# Recognition of HPr by a helical minibinder

The target was HPr, a small phosphocarrier protein of bacteria. The site lay on its helical face and combined nonpolar side chains with exposed polar groups. The binder was a helical protein of 64 residues. All structures and binding effects described here were computed, and none was measured.

Target sequence: MKHEQTFTIINRLGLHARAAAKFVTTASQFNADIHVSRDSRQVNGKSIMGVMMLAAAKGTEIEVTAEGDDAESALQAIGELIANFFGEGQ

Starting binder sequence: SEEAIQAAIDALVIAIESLAESKGIPVSEADIRRFLRENLGKLREYDRNLPKALRDFQRWKRGQ

This is the structural model for those sequences.
């Protein structure tokens, strides 16, 4: 099943190296194929270098596409991670 | 492109530490850096397959 959801980056430093690492380790827990898009630029959501290349700052919208049996669970986990400021407290 | 290799190593250190932490596996940053520098030909593979990177690191660590 293919699922797609838009998230807004809300943590202070945005999708920098540590946040990108947490994004990728969360995404990597799922079997679904995960891709992340910003401004028509799409990257593999399980690639730390790919996610870092998005350079998504606070306030940026990203589109996450998940395809696979656990796609809905993957998007839910990613949404919770973003909502929790990637564990950064802000 | 030494700068690109260093950036990849830095990012992979953070990612492998994060994955290890989620699994309750204690790891050393210095060990992960040494492992990655000894395996420069696999950085692209590890970038897209963090579980394999962690498994290979643990195997490498046991051989130390």
């Amino acid at each position: 099943m293919k699922h797609e959801q838009t998230f807004t980056i809300i943590n202070r430093l945005g999708l920098h190296a540590r946040a990108a690492a947490k994004f990728v380790t969360t995404a990597s827990q799922f079997n679904a194929d995960i891709h992340v898009s910003r401004d028509s630029r799409q990257v593999n959501g399980k690639s730390i270098m790919g996610v870092m290349m998005l350079a998504a700052a606070k306030g940026t919208e990203i589109e996450v596409t998940a395809e696979g049996d656990d796609a809905e669970s993957a998007l839910q986990a990613i949404g919770e991670l973003i909502a929790n400021f990637f564990g950064e407290g802000q | 492109s030494e700068e690109a290799i260093q950036a990849a190593i830095d990012a992979l250190v953070i990612a492998i530490e994060s994955l290890a932490e989620s699994k309750g596996i204690p790891v050393s940053e210095a060990d992960i850096r040494r492992f990655l520098r000894e395996n420069l030909g696999k950085l692209r593979e590890y970038d897209r397959n963090l579980p394999k990177a962690l498994r290979d690191f643990q195997r490498w660590k046991r051989g130390q």

At the start, the binder's first helix lay across the site, with A11 against target I48, I14 against target R18 and A21, and S18 and L19 against target T25. D47, in the third helix, met the target's S47–M49 segment, and L50, in the fourth, rested on target V24. Each design was built on the best one so far, the current lead, and compared with it. Residues belong to the binder unless assigned to the target.

## The first helix and target A21 and T25

With I14→V/L19→K present, the binder's predicted hold on the target loosened. I14 had lain against target R18 and A21, and L19 against target T25, but the variant could not be placed reliably. Valine shortened one nonpolar contact and lysine brought charge to another, so either could have been responsible. The starting design remained the lead.

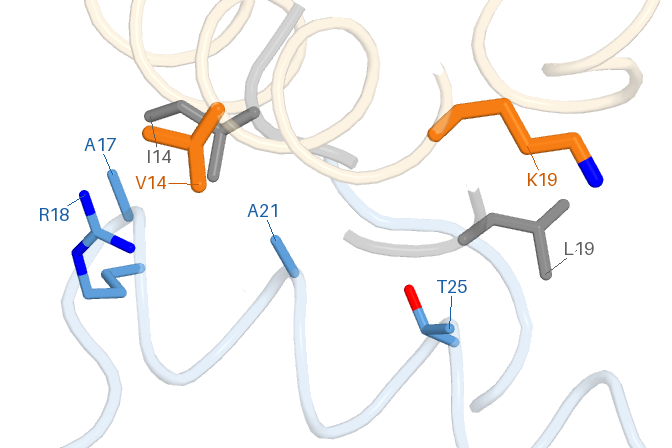
I14→V/L19→K near target A17, R18, A21 and T25, with old side chains in gray, new ones in orange and target residues in blue. In every panel, a dashed line is a polar contact in that particular model; only those that persist from model to model count as bonds in the text.

The calculation for A15→H gave far weaker binding. This first-helix alanine had only grazed target A21 and T25, and no dependable arrangement emerged with histidine. Light contact need not mean spare room: the methyl group probably faced a gap too narrow for a ring.

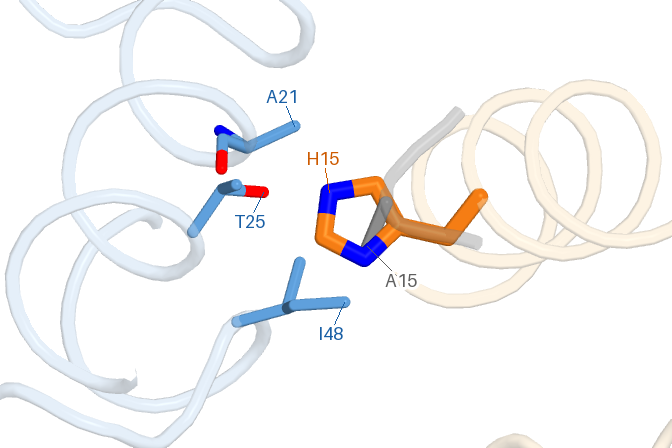
A15→H beside target A21, T25 and I48.

## Contacts from the third and fourth helices

For the I14→L/L19→V/D47→E design, the predicted strength of binding shrank sharply, and the binding geometry was uncertain. D47 had touched target S47 and M49 while hydrogen bonding to target S47 and the backbone of target I48 and M49. Backbone NH groups at the start of a helix suit a carboxylate, and glutamate may have carried that charge too far. The reshaped side chains at 14 and 19 could also have spoiled the fit against target A21 and T25.

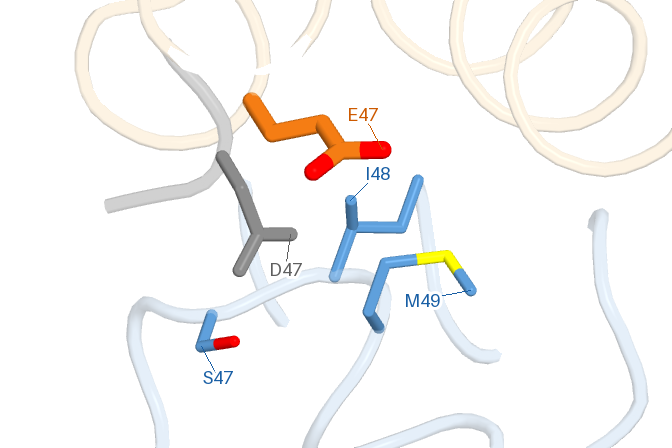
D47→E with target S47, I48 and M49.

When L50→D was modeled, the complex was greatly destabilized. Leucine had covered target V24, whereas the aspartate variant had no well-defined position. A carboxylate is costly to remove from water, and a valine offers it no polar partner, which probably explained the loss.

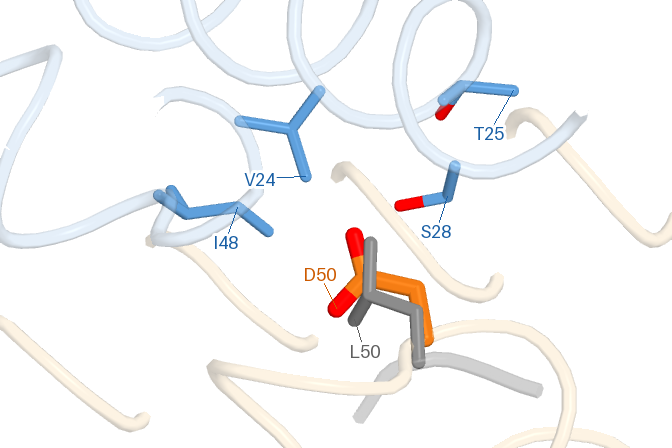
L50→D among target V24, T25, S28 and I48.

Against the current lead, I14→Y/A15→T/D47→S was predicted to be a poorer binder. Its contacts could not be assigned with confidence. Tyrosine added bulk near target R18 and A21, threonine added a branch beside target A21 and T25, and serine removed the carboxylate that had bonded to the target's S47–M49 segment. Any of these might have contributed.

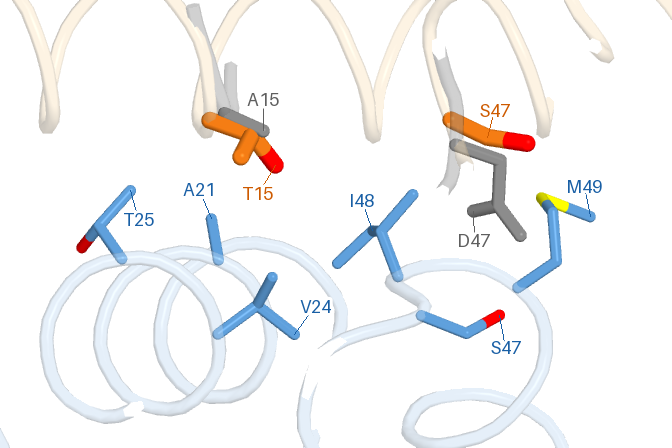
D47→S and A15→T with target A21, V24, T25 and S47–M49.

## The nonpolar patch around target I48 and V24

Taken alone, A11→Q was expected to bind the target far more tightly than the current lead. In the first helix, alanine had reached only target I48, while glutamine extended to target M52 as well. Nearby, L12 gained contact with target M49, A15 settled against target I48, and S18 formed a hydrogen bond to the backbone of target A21. Glutamine itself showed no hydrogen bond to the target, so its length probably mattered more than its amide. This design became the lead.

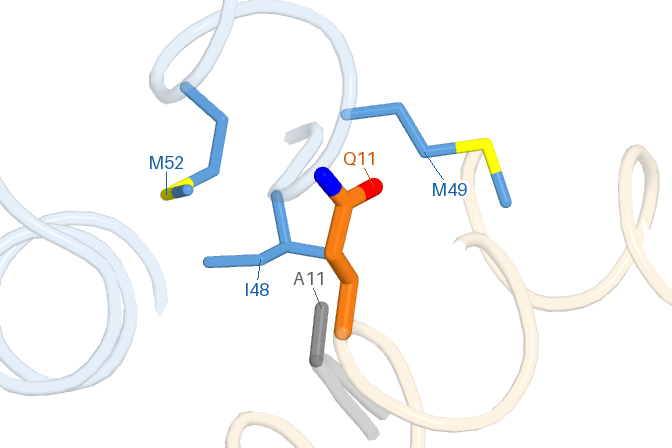
A11→Q beside target I48, M49 and M52.

Once L12→F/L19→P/L50→Y was introduced, the modeled grip on HPr slackened severely. In the lead, L12 had touched target M49, L50 had touched target V24, and L19 had shared a backbone hydrogen bond with target T25. No trustworthy complex was obtained for the variant. Proline could have distorted the first helix, and the two aromatic rings could have crowded spaces that suited leucine.

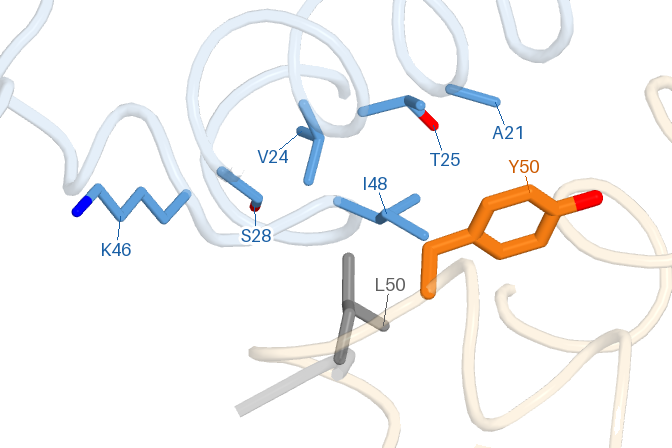
L50→Y with target V24, T25, S28, K46 and I48.

Much weaker binding was computed for A15→D. The alanine now sat against target I48, and replacing it left the binder without a reliable placement. Aspartate would have pushed both extra volume and a charge toward a hydrocarbon surface.

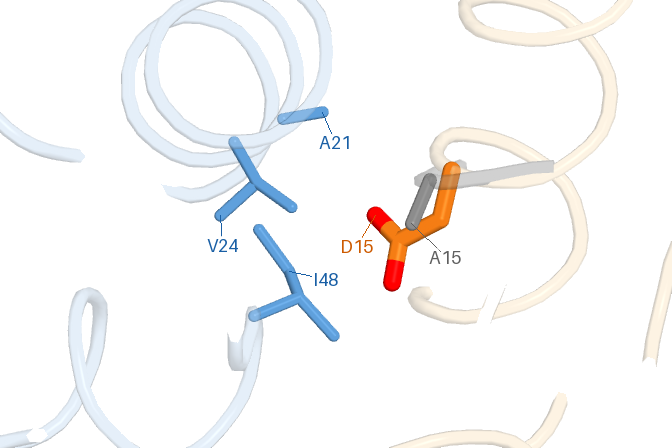
A15→D near target A21, V24 and I48.

For the A15→M variant, predicted affinity also fell steeply, again with no clear geometry. Methionine is flexible and nonpolar, chemically a reasonable neighbor for target I48. Together with the histidine and aspartate results, this suggested that size was the main constraint at position 15.

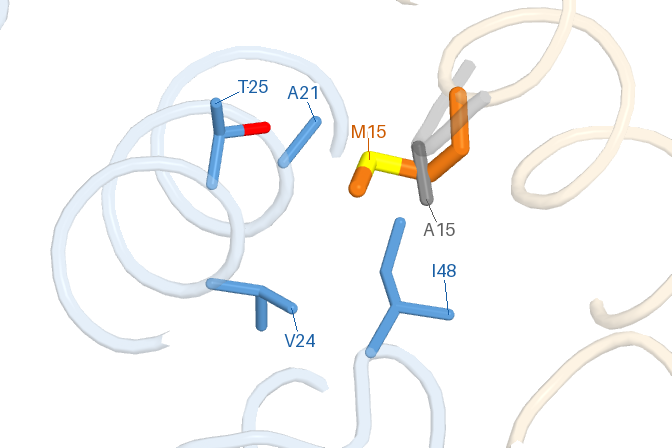
A15→M near target A21, V24, T25 and I48.

Modeling S22→T/L50→R strongly destabilized the complex and left its structure uncertain. S22, in the first helix, had only brushed target T25, while L50 had lain on target V24. A long, charged arginine at that nonpolar contact seemed the likelier cause, in keeping with L50→D, although the threonine's effect was not separated.

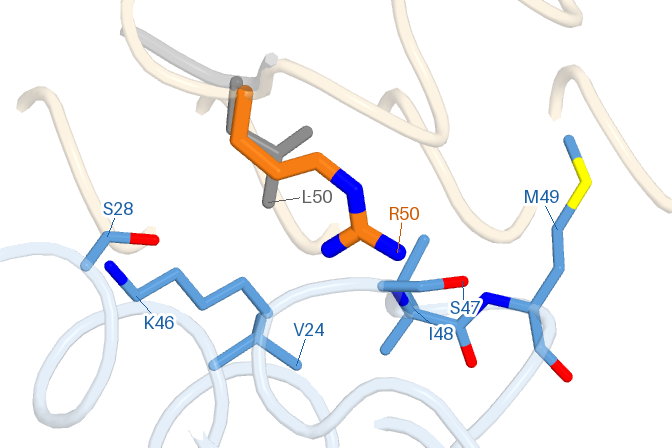
L50→R, with the variant laid onto the earlier design's pose, near target V24, S28 and K46–M49.

## The edge from target R18 to Q29

Relative to the current lead, S18→V/L19→F was predicted to make a better binder. Valine gave up serine's hydrogen bonds to target T25 and the backbone of target A21, and lay against target R18, A21 and K22. Phenylalanine kept the backbone hydrogen bond with target T25 and also packed against that residue. In addition, E21 formed a salt bridge with target R18, and K23 a hydrogen bond to target Q29. Broader packing and the new polar contacts apparently outweighed the lost bonds. Both substitutions were carried forward.

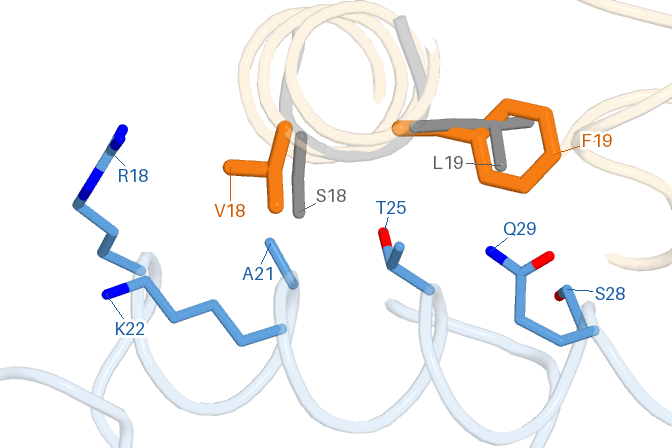
S18→V/L19→F along target R18, A21, K22, T25, S28 and Q29.

## The third helix and target N44 to M49

On its own, R48→T was expected to bind about as tightly as the current lead. Arginine had skimmed target N44 and K46, whereas threonine rested on target S47. Q11 regained a contact with target M52 that had lapsed in the lead, and D47 added a hydrogen bond between its backbone and that of target I48. However, L12 lost contact with target M49, and the hydrogen bonds from F19 to target T25 and from K23 to target Q29 disappeared. The changes seemed to cancel, and the substitution was not kept.

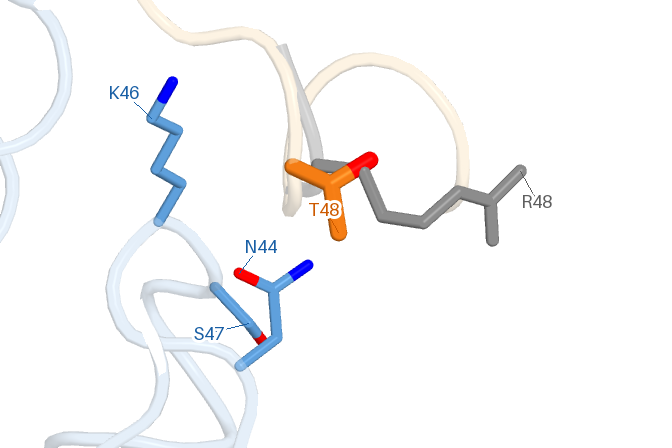
R48→T beside target N44, K46 and S47.

With L43→I in place, the predicted hold on the target stayed about the same. Leucine had made no lasting contact, and isoleucine only just reached target M49, while the bond from K23 to target Q29 was lost. This peripheral position appeared to accept either isomer, and the lead was unchanged.

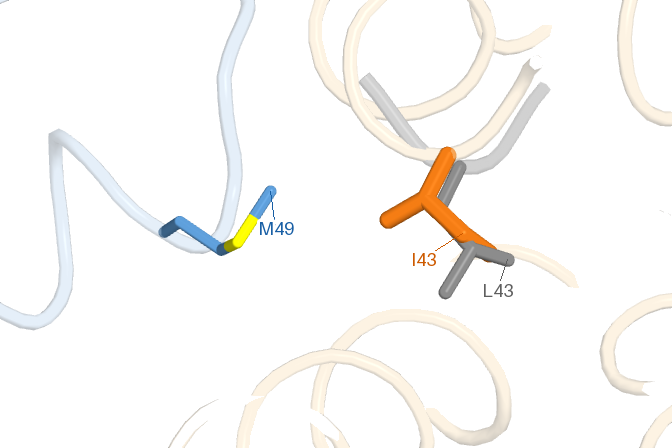
L43→I near target M49.

## Along the binding face of the first helix

Computation gave far weaker binding for A8→M/I14→D/I32→F. A8 had touched target M49, but methionine found no steady partner. I14 had rested on target A17 in the lead, whereas aspartate scarcely reached target A21. Position 32, in the second helix, made no steady target contact with either side chain. D47 gained a backbone bond to target I48, but L12 lost target M49, V18 lost target R18, and F19 lost its hydrogen bond with target T25. The pattern suggested a less well seated first helix, without identifying which substitution was responsible.

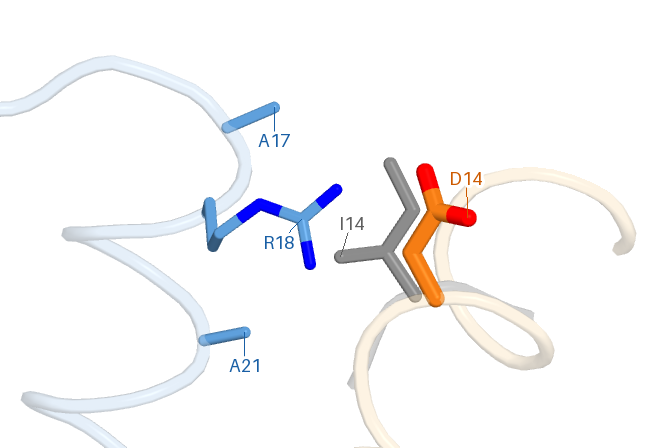
I14→D with target A17, R18 and A21.

For Q11→L/V18→S/Y46→W, the computed strength of binding grew. Glutamine had contacted target I48 and M49 in the lead, and leucine covered both along with target M52, a plausible match of hydrocarbon to a nonpolar patch. The restored S18 again hydrogen bonded to target T25 and the backbone of target A21. F19 gained contact with target S28 and S22 bonded to target Q29, although E21 lost its salt bridge with target R18. Position 46, in the third helix, had no steady target contact before or after, so the contacts revealed no role for tryptophan. All three substitutions passed into the new lead, their separate contributions unknown.

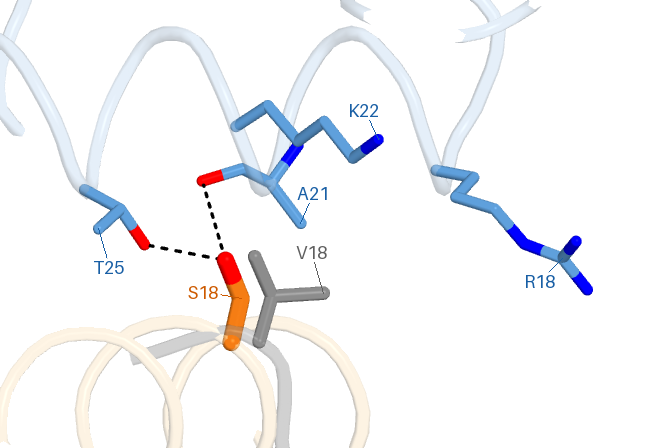
V18→S beside target R18, A21, K22 and T25.

When L11→F/F19→R was modeled, the complex became much less stable and had no dependable geometry. L11 had fitted against target I48, M49 and M52, where a rigid ring may have been too large. F19 had covered target T25 and S28, and arginine may have been a poor replacement for its flat, nonpolar surface.

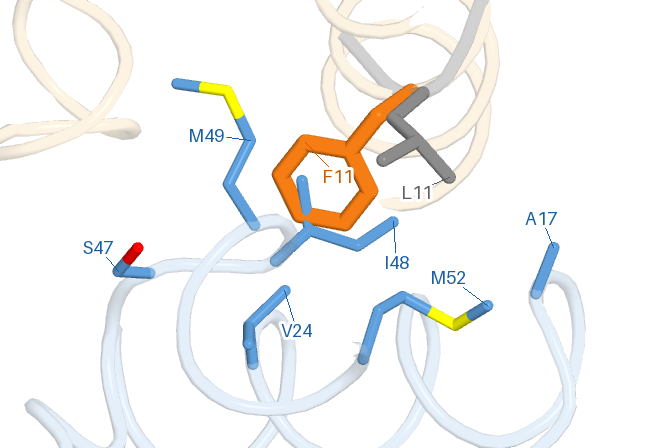
L11→F, with the variant laid onto the earlier design's pose, near target A17, V24, I48, M49 and M52.

Compared with the current lead, L12→Q/I14→M was predicted to leave binding essentially unchanged. Position 12 only grazed target I48 with either side chain. Methionine kept isoleucine's contact with target A17 and added target R18, while P51 came to rest on target S28. These extra contacts brought no clear advantage, although they suggested that position 14 could accommodate a flexible nonpolar chain. Neither substitution was retained.

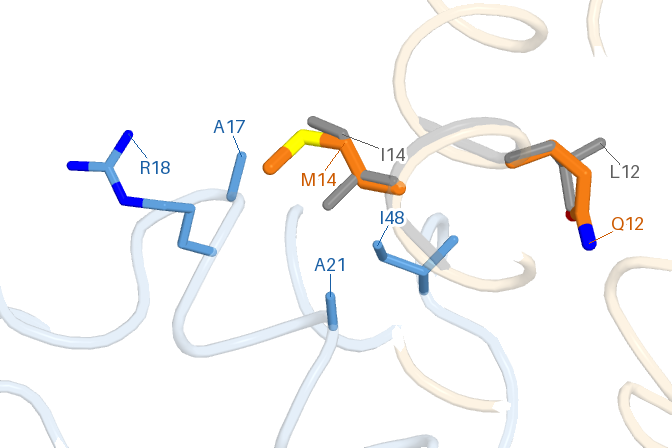
I14→M and L12→Q with target A17, R18, A21 and I48.

As a pair, A15→F/P51→L was expected to bind far less tightly than the current lead. A15 had sat against target I48, and P51, in the fourth helix, had lightly touched target S28. The variant could not be positioned with confidence. Crowding by phenylalanine would agree with every other enlargement at position 15, though replacing the proline may have added to the loss.

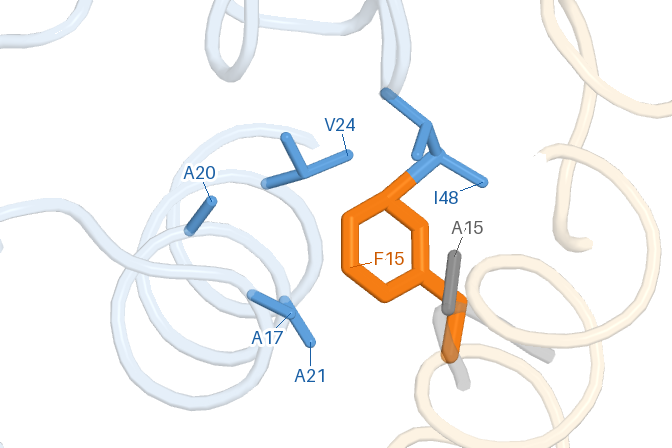
A15→F among target A17, A20, A21, V24 and I48.

## The interface as a whole

The best design overall was the lead produced by Q11→L/V18→S/Y46→W. It differed from the start by A11→L/L19→F/Y46→W, since position 18 had returned to serine. It was predicted to bind far better than the starting design, with a confidently modeled interface.

Final binder sequence: SEEAIQAAIDLLVIAIESFAESKGIPVSEADIRRFLRENLGKLREWDRNLPKALRDFQRWKRGQ

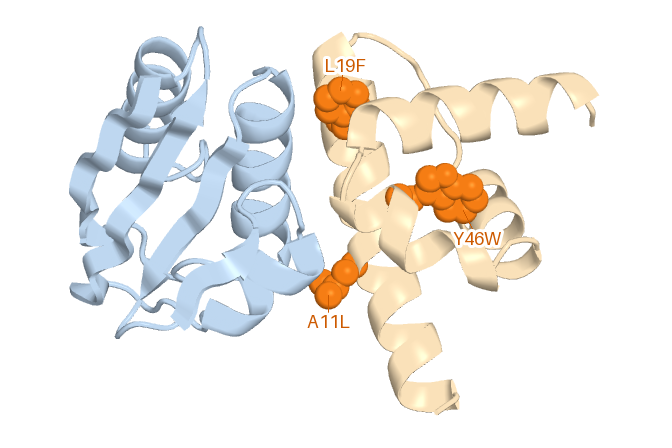
The whole final complex, with the target in pale blue, the binder in pale orange and the side chains that differ from the start as orange spheres.

The predictions favored a first helix that fitted closely against the nonpolar patch of target I48, M49 and M52. This meant a medium-length side chain at position 11, glutamine or the final leucine, flanked by A8 and by a small residue at 15, where every replacement of alanine appeared in a poorer design. At position 14, isoleucine or methionine served against target A17. Farther along, the favored arrangement placed phenylalanine at 19 over target T25 and S28, serine or valine at 18 against target A21, and the polar S22 and K23 within bonding distance of target Q29. From the other helices, it retained the short carboxylate of D47 at the target's S47–M49 segment and the nonpolar L50 on target V24.

The predictions argued most directly against enlarging position 15 or placing an acidic residue at 50. Charge at 14 or 19, proline at 19, a ring at 11, arginine or tyrosine at 50, and replacement of D47 were also disfavored, but less certainly, because each was tested only alongside other substitutions.